Our target is an OmpR/PhoB-type domain-containing protein from Frankiaceae, a member of a family known for DNA binding.

Its sequence is: MHLDRASWEARADGRRLDLTYLEFEVLDFLVRSPGRVHSRAVLLRDVWGNQGEGGPVPGERSVDVLITRLRNKIGPGRRHEIETVRRVGYRYRPAEAAAQR

We start from this nanobody, numbered sequentially along its chain: EVQLVESGGGLVQAGGSLRLSCAASGSIAGVLDIGWYRQAPGKQRVVVASILIGGILDYSNSVKGRFTISRDNAKNTVYLQMNSLKPEDTAVYYCWLLSSAGASYWGQGTQVTVSS

Computed backbone of the complex, before any changes:
Amino acid sequence: MHLDRASWEARADGRRLDLTYLEFEVLDFLVRSPGRVHSRAVLLRDVWGNQGEGGPVPGERSVDVLITRLRNKIGPGRRHEIETVRRVGYRYRPAEAAAQR
Amino acid sequence: EVQLVESGGGLVQAGGSLRLSCAASGSIAGVLDIGWYRQAPGKQRVVVASILIGGILDYSNSVKGRFTISRDNAKNTVYLQMNSLKPEDTAVYYCWLLSSAGASYWGQGTQVTVSS
């Protein structure tokens, strides 16, 4: 998984991913702290917070929507690297770390 | 249950424009997410543009600057203005929404074909 914020490009297995702005921001946020679980509230605050000005707070289910979109785009070989931690949130777990048992 | 009906697809030359419409059978005012997906032959269905709750607009990088999503809550309709179309934009375009209860609803799709 390769992200380049300067070019706004993300790649998986050499393939360029066509991510939306929010998909890129969520993915970048997760991969910067591998293994750390982020709650839906933290993701909303730290990723969506630059968008929400004086209006209603987006629902936490918007996070689930973005995660589903990301998993579909990165493909079946890597979708497990974005892990759901039930009742807590989401984390990025690189394949190298998963292989260490 | 919400029904979604797309219209406005068709054949257009590269560099041209189309406007897609999606009429919903119920209110779209409180939905968590509403927008457009597309599926090219042999590819996965992927998001193109969406409007999240709170009015936040989200575009794929490939369409940013060329496509504009908008909605009219009084008409329960969402639109996709597609400008500067490219052959790579050829796909079936689907309207989609995520209700406040977390249920997903899909339209039947409308074909967009961009000839070179």
């Amino acid at each position: 998984m390769h992200l380049d914020r300067a070019s706004w490009e993300a790649r998986a297995d050499g393939r360029r991913l066509d991510l939306t702005y929010l998909e890129f921001e969520v993915l970048d946020f997760l991969v910067r702290s591998p293994g750390r679980v982020h709650s839906r509230a933290v993701l909303l605050r730290d990723v969506w917070g630059n968008q929400g000005e004086g209006g209603p707070v987006p629902g936490e289910r918007s996070v689930d929507v973005l995660i589903t979109r990301l998993r579909n785009k990165i493909g079946p070989g890597r979708r497990h690297e974005i892990e759901t931690v039930r009742r807590v949130g989401y984390r990025y777990r690189p394949a190298e770390a998963a292989a260490q048992r | 249950e919400v029904q979604l009906v797309e219209s406005g697809g068709g054949l257009v030359q590269a560099g041209g424009s189309l406007r897609l419409s999606c009429a919903a059978s119920g209110s779209i005012a409180g939905v968590l997410d509403i927008g457009w997906y597309r599926q090219a032959p042999g590819k996965q269905r992927v998001v193109v543009a969406s409007i999240l709750i709170g009015g936040i607009l989200d575009y794929s990088n490939s369409v940013k600057g060329r496509f504009t999503i908008s909605r009219d809550n009084a008409k329960n309709t969402v639109y996709l203005q597609m400008n500067s179309l490219k052959p790579e934009d050829t796909a079936v375009y689907y309207c989609w929404l995520l209700s406040s209860a977390g249920a997903s609803y899909w339209g039947q799709g409308t074909q967009v074909t961009v000839s070179s």

On the target, the site includes helical residues Tyr21, Leu22, Trp48 and Val65, positively charged Arg61 and Arg69, and loops around Thr20 and Pro58. Every structure and binding verdict here comes from computation, with nothing measured experimentally. Mutations are always in the nanobody, and each mutant is built on the current lead, initially the starting design.

## Mutant 1

The Ile53Ala, Leu98Trp mutant is predicted to bind more weakly than the current lead. In the lead, Ile53 in CDR2 rests on target Pro58, and Leu98 in CDR3 on target Val65. The mutant has no reliable pose, so we can only suspect lost packing at one position or crowding at the other.

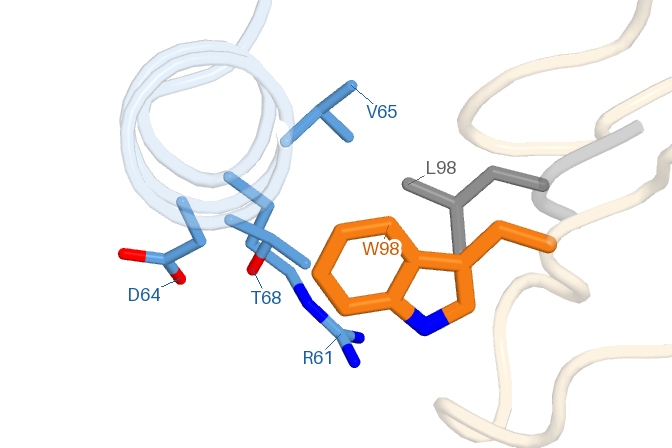
Leu98Trp near target Arg61 and Val65, with the old side chain gray, the new one orange and target residues blue. Only one of the repeated predictions is pictured each time, with dashes for its possible hydrogen bonds; the text follows the consensus of the predictions, so the two can differ.

## Mutant 2

For Val31Phe with Asp33Phe, both in CDR1, the computed call is unfavorable. Val31 has no steady contact, but Asp33 forms a salt bridge with target Arg69. Phenylalanine cannot supply that charge, which may be why the mutant finds no dependable placement.

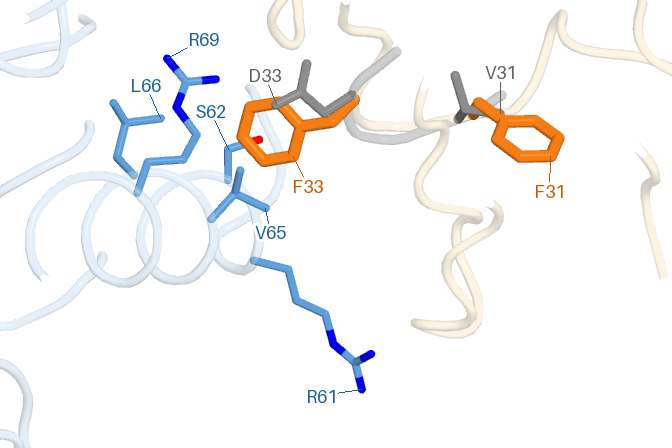
Asp33Phe and Val31Phe, overlaid on the earlier pose, near target Arg61, Val65 and Arg69.

## Mutant 3

We expect Asp33Ala with Leu98Asp to weaken binding. Alanine removes the charge facing target Arg69, while aspartate puts a charge where leucine meets the greasy target Val65. Either could hurt, and the pose is too uncertain to separate them.

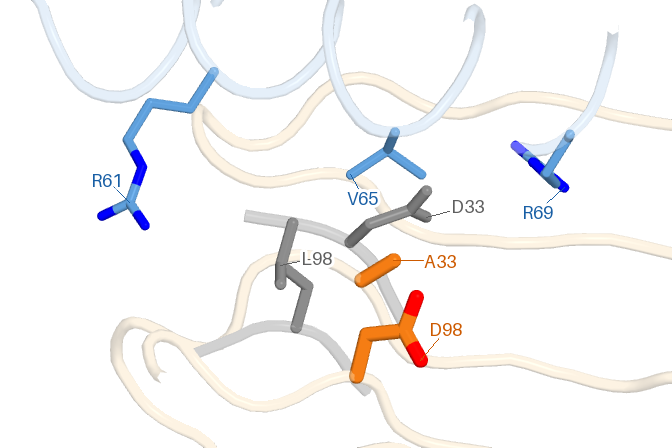
Asp33Ala and Leu98Asp near target Arg61, Val65 and Arg69.

## Mutant 4

The Asp58Ile, Tyr59Thr mutant performs worse than the current lead in the predictions. In CDR2, Asp58 hydrogen-bonds to target Thr20 and the backbone of target Tyr21 and Leu22, and pairs with target Arg69. Its neighbor Tyr59 bonds backbone to backbone with target Tyr21. No convincing pose emerges, plausibly because isoleucine's side chain cannot accept hydrogen bonds.

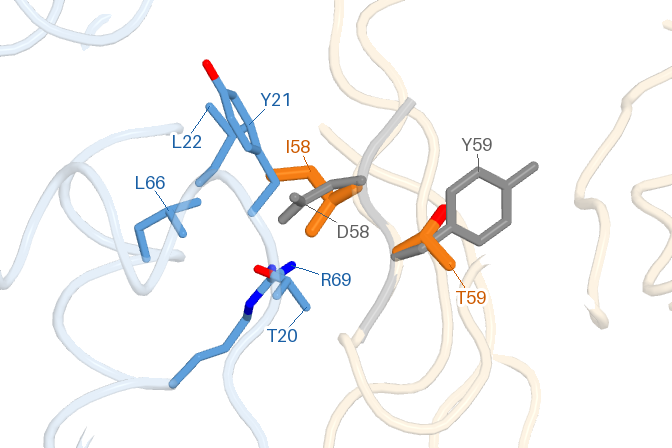
Asp58Ile and Tyr59Thr, overlaid on the earlier pose, near target Thr20, Tyr21 and Leu22.

## Mutant 5

Set against the current lead, Asp33Val with Asp58Leu is a weaker predicted binder. Both acids that pair with target Arg69 become hydrocarbons. The placement is unreliable, as we might expect when polar groups lose their partners.

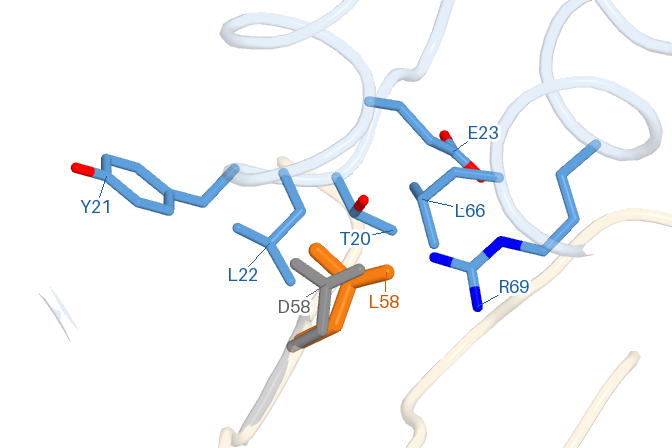
Asp58Leu, overlaid on the earlier pose, near target Thr20, Leu22 and Arg69.

## Mutant 6

The modelled effect of Asp58Thr with Gly102Ala is unfavorable, and the pose is uncertain. Gly102, in CDR3, only grazes target Arg61 in the lead. Threonine at 58 is polar, but its hydroxyl is probably a poor substitute for a carboxylate facing the target's backbone NH groups.

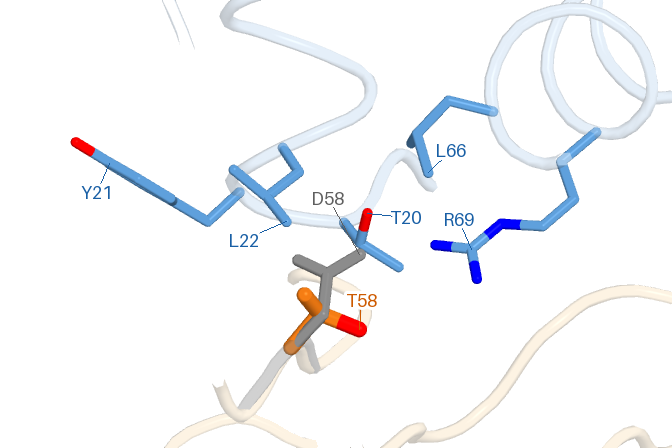
Asp58Thr, overlaid on the earlier pose, near target Thr20, Tyr21 and Leu22.

## Mutant 7

Ile53Val with Ala101Asp should, by prediction, leave binding about the same. Valine rests on target Pro58 just as isoleucine does. In CDR3, Asp101 only brushes target Arg61, like the alanine it replaces, so the new charge gains no salt bridge. We keep the current lead.

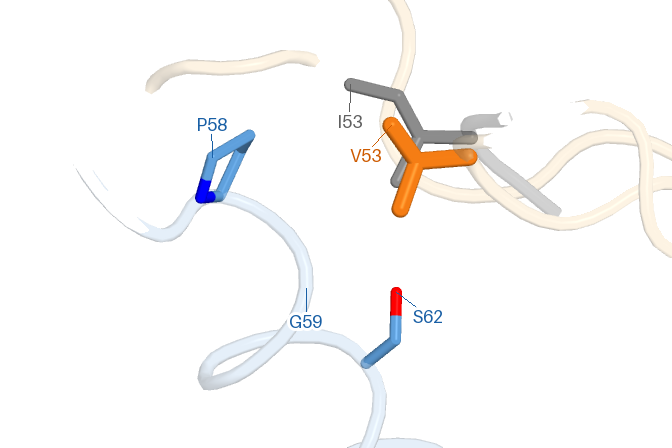
Ile53Val near target Pro58, Gly59 and Ser62.

## Mutant 8

The Asp58Thr, Ala101Tyr mutant is computed to do worse than the current lead, with no trustworthy pose. Position 101 hardly reaches target Arg61 in the lead, so suspicion falls on losing Asp58's hydrogen bonds, though the bulky tyrosine may contribute.

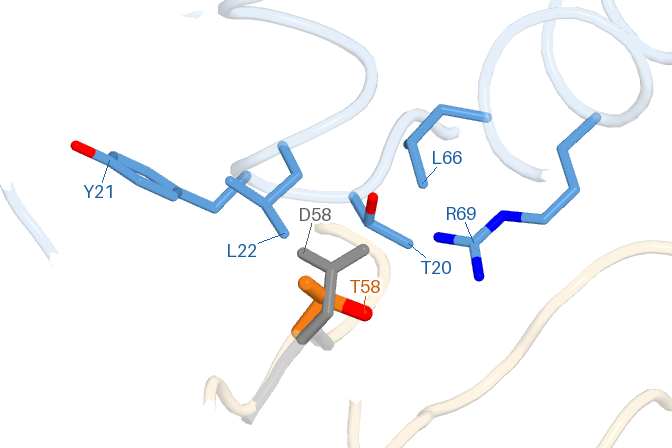
Asp58Thr, overlaid on the earlier pose, near target Thr20, Leu22 and Arg69.

## Mutant 9

The Leu52Tyr, Ile53Glu mutant is predicted to bind far more strongly than the current lead. In CDR2, Leu52 packs against target Leu22 and Trp48. Tyrosine keeps those, extends to target Pro58, Ser62 and Leu66, and hydrogen-bonds to target Arg69. A ring with a polar tip seems well suited to this greasy patch bordered by arginine. Glu53 stays on target Pro58 and adds a hydrogen bond to target Gly59's backbone.

The surroundings shift too. Asp33 and Asp58 lose their salt bridges, and Leu98 leaves target Val65. Meanwhile Asp33 bonds to target Ser62, framework Tyr37 to target Arg69, and Val47's backbone to target Lys73. We carry both mutations forward as the current lead.

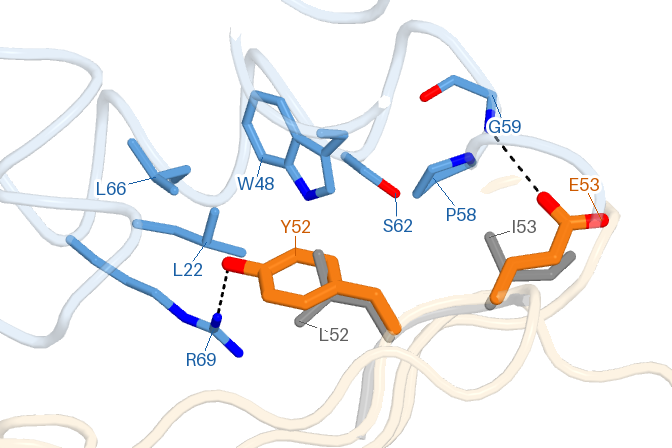
Leu52Tyr and Ile53Glu near target Leu22, Trp48, Pro58, Gly59 and Arg69.

## Mutant 10

For Ser50Gln with Tyr59Asn, the computed verdict is strongly unfavorable, with no reliable pose. Ser50, in CDR2, hydrogen-bonds to target Arg69, and the longer glutamine may not fit there. Tyr59 bonds to target Tyr21 through its backbone, so its contacts do not explain a side-chain preference.

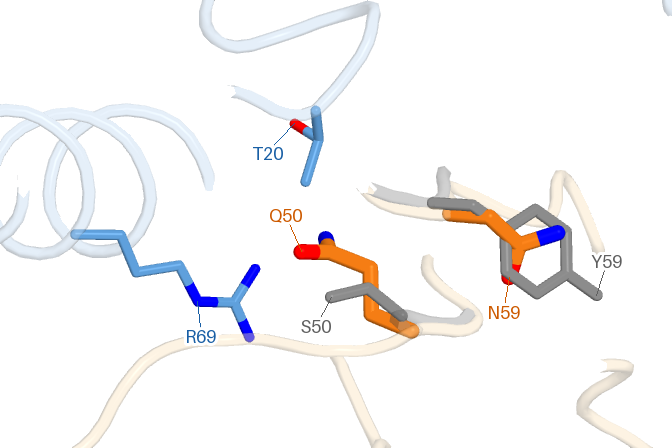
Ser50Gln and Tyr59Asn, overlaid on the earlier pose, near target Thr20 and Arg69.

## Mutant 11

There is reason to expect much weaker binding from Glu53Pro with Tyr59Asp. Proline cannot mimic Glu53's hydrogen bond to target Gly59 and may distort CDR2, while aspartate replaces the ring beside the backbone bond to target Tyr21. Without a credible pose, we cannot apportion blame.

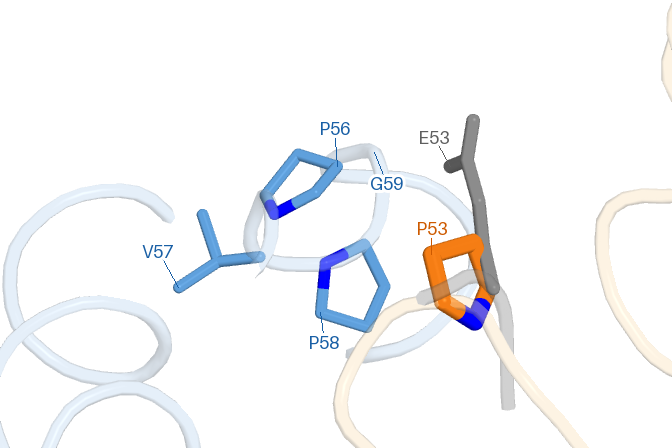
Glu53Pro, overlaid on the earlier pose, near target Pro58 and Gly59.

## Mutant 12

The Tyr52Val, Tyr59Thr mutant fares far worse than the current lead in the modelling. Thr59 preserves the backbone bond to target Tyr21. Val52, however, scarcely reaches the patch tyrosine fills and loses the bond to target Arg69; Trp96 in CDR3 also leaves target Val65. The Asp33 and Asp58 salt bridges to target Arg69 return, but apparently cannot make up for the lost packing.

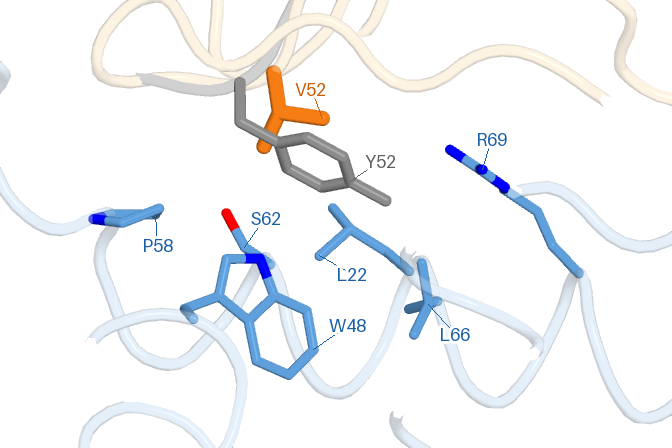
Tyr52Val near target Leu22, Trp48, Pro58 and Arg69.

## Mutant 13

Asp33Glu with Ser104Glu gives a stronger predicted binder than the current lead. The longer acid at 33 trades a hydrogen bond with target Ser62 for a salt bridge with target Arg69. Position 104 in CDR3, previously without a steady partner, now pairs with target Arg61, and Leu98 regains target Val65.

Hydrogen bonds from the binder's Val47, Ser50 and Glu53 disappear, but pairing both arginines seems to outweigh that. Neither mutation is tested alone, and both enter the current lead.

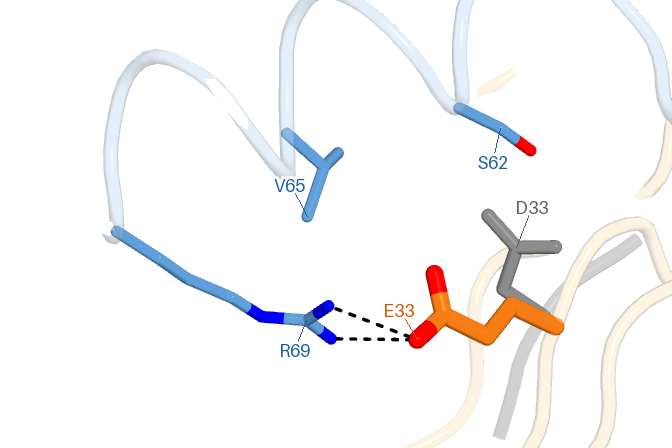
Asp33Glu near target Ser62, Val65 and Arg69.

## Mutant 14

The computed call on Leu32Ile with Asp58Tyr is very unfavorable, and no dependable pose appears. Leu32, in CDR1, leans on target Arg61, and isoleucine changes its branching. The likelier problem is a large ring replacing the compact acid beside target Thr20, Tyr21 and Leu22.

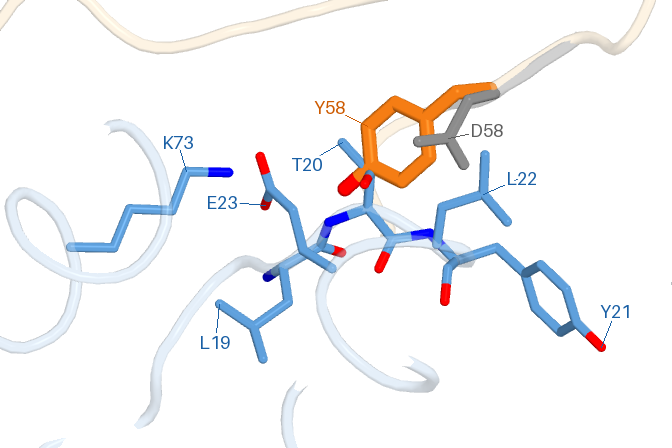
Asp58Tyr, overlaid on the earlier pose, near target Thr20, Tyr21 and Leu22.

## Mutant 15

We expect Tyr52Leu with Gly102Ser to weaken binding greatly. Gly102's backbone bonds to target Arg61 in this lead, and serine also bonds to that arginine. Leu52 keeps target Leu22 and Pro58 but loses target Trp48, Ser62 and Arg69. Nearby, the binder's Ile56 shifts from target Trp48 and Gln51 to target Pro58. This suggests that the tyrosine matters even with Glu53 present.

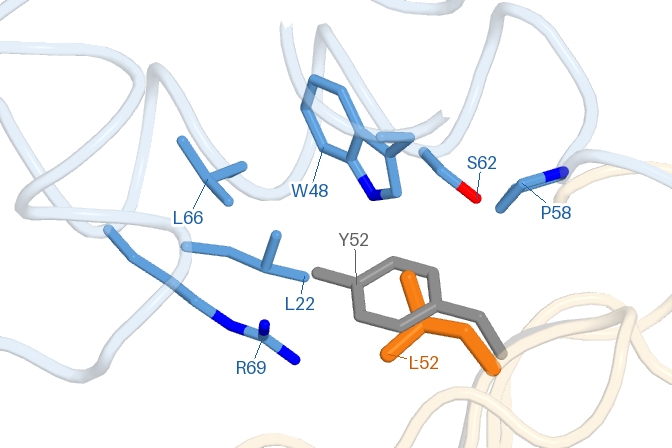
Tyr52Leu near target Leu22, Trp48, Pro58 and Arg69.

## Mutant 16

The Asp58Gln, Leu98Gln mutant is predicted to perform far worse than the current lead, and its pose is unresolved. Glutamine is longer than Asp58 and lacks its charge, probably a poor match for the backbone near target Thr20. At 98, it makes polar a side chain that packs against target Arg61 and Val65.

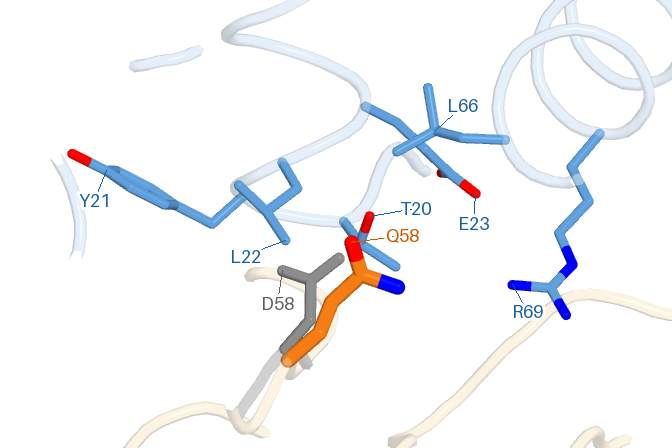
Asp58Gln near target Thr20, Tyr21 and Leu22.

## Mutant 17

Set against the current lead, Ile56Thr with Asp58Glu is a much weaker predicted binder. Thr56, in CDR2, gives up isoleucine's packing on target Trp48 and Gln51 and just brushes target Leu22. Glu58 retains aspartate's hydrogen bonds, yet Tyr59 loses its bond to target Tyr21, and Tyr52 its bond to target Arg69. The longer acid may displace CDR2, or the lost packing may be responsible.

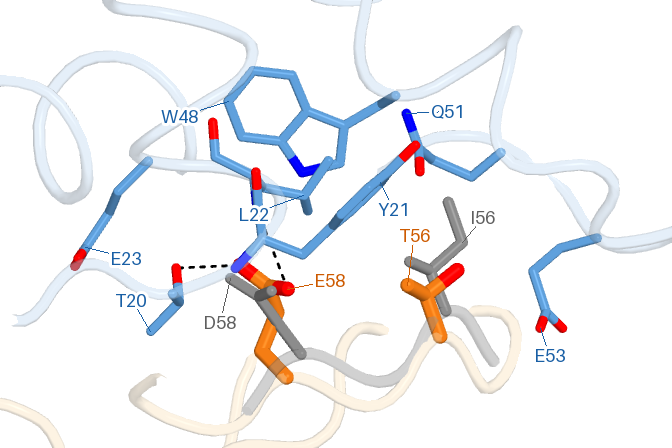
Asp58Glu and Ile56Thr near target Thr20, Tyr21, Leu22, Trp48 and Gln51.

## What the target wants

The best design overall is mutant 13, carrying Asp33Glu, Leu52Tyr, Ile53Glu and Ser104Glu. It has a confidently modelled interface and is predicted to bind far better than the start.

Its sequence is: EVQLVESGGGLVQAGGSLRLSCAASGSIAGVLEIGWYRQAPGKQRVVVASIYEGGILDYSNSVKGRFTISRDNAKNTVYLQMNSLKPEDTAVYYCWLLSSAGAEYWGQGTQVTVSS

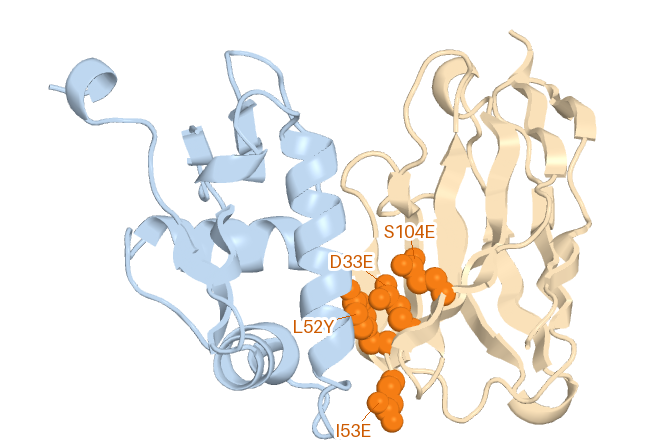
The final complex, target pale blue and binder pale orange, with side chains that differ from the start as orange spheres.

The predictions favor tyrosine at binder position 52, covering target Leu22, Trp48 and Pro58 while bonding to target Arg69. They favor glutamates at 33 and 104 to meet target Arg69 and Arg61, and aspartate at 58 against the target's Thr20 to Leu22 stretch. Position 53 appears more tolerant, accepting isoleucine, valine or glutamate against target Pro58.

They also favor keeping hydrophobic side chains at 56 and 98, where the binder's Ile56 meets target Trp48 and Leu98 joins Trp96 on target Val65. Tyr59 is worth retaining, along with the framework contacts from the binder's Asn61 and Ser62 to target Asp18 and Leu19.

Since every mutation comes with a partner, these preferences remain inferences. On that basis, the predictions argue against shrinking residue 52, removing the acid at 33, or replacing Asp58, even with glutamate.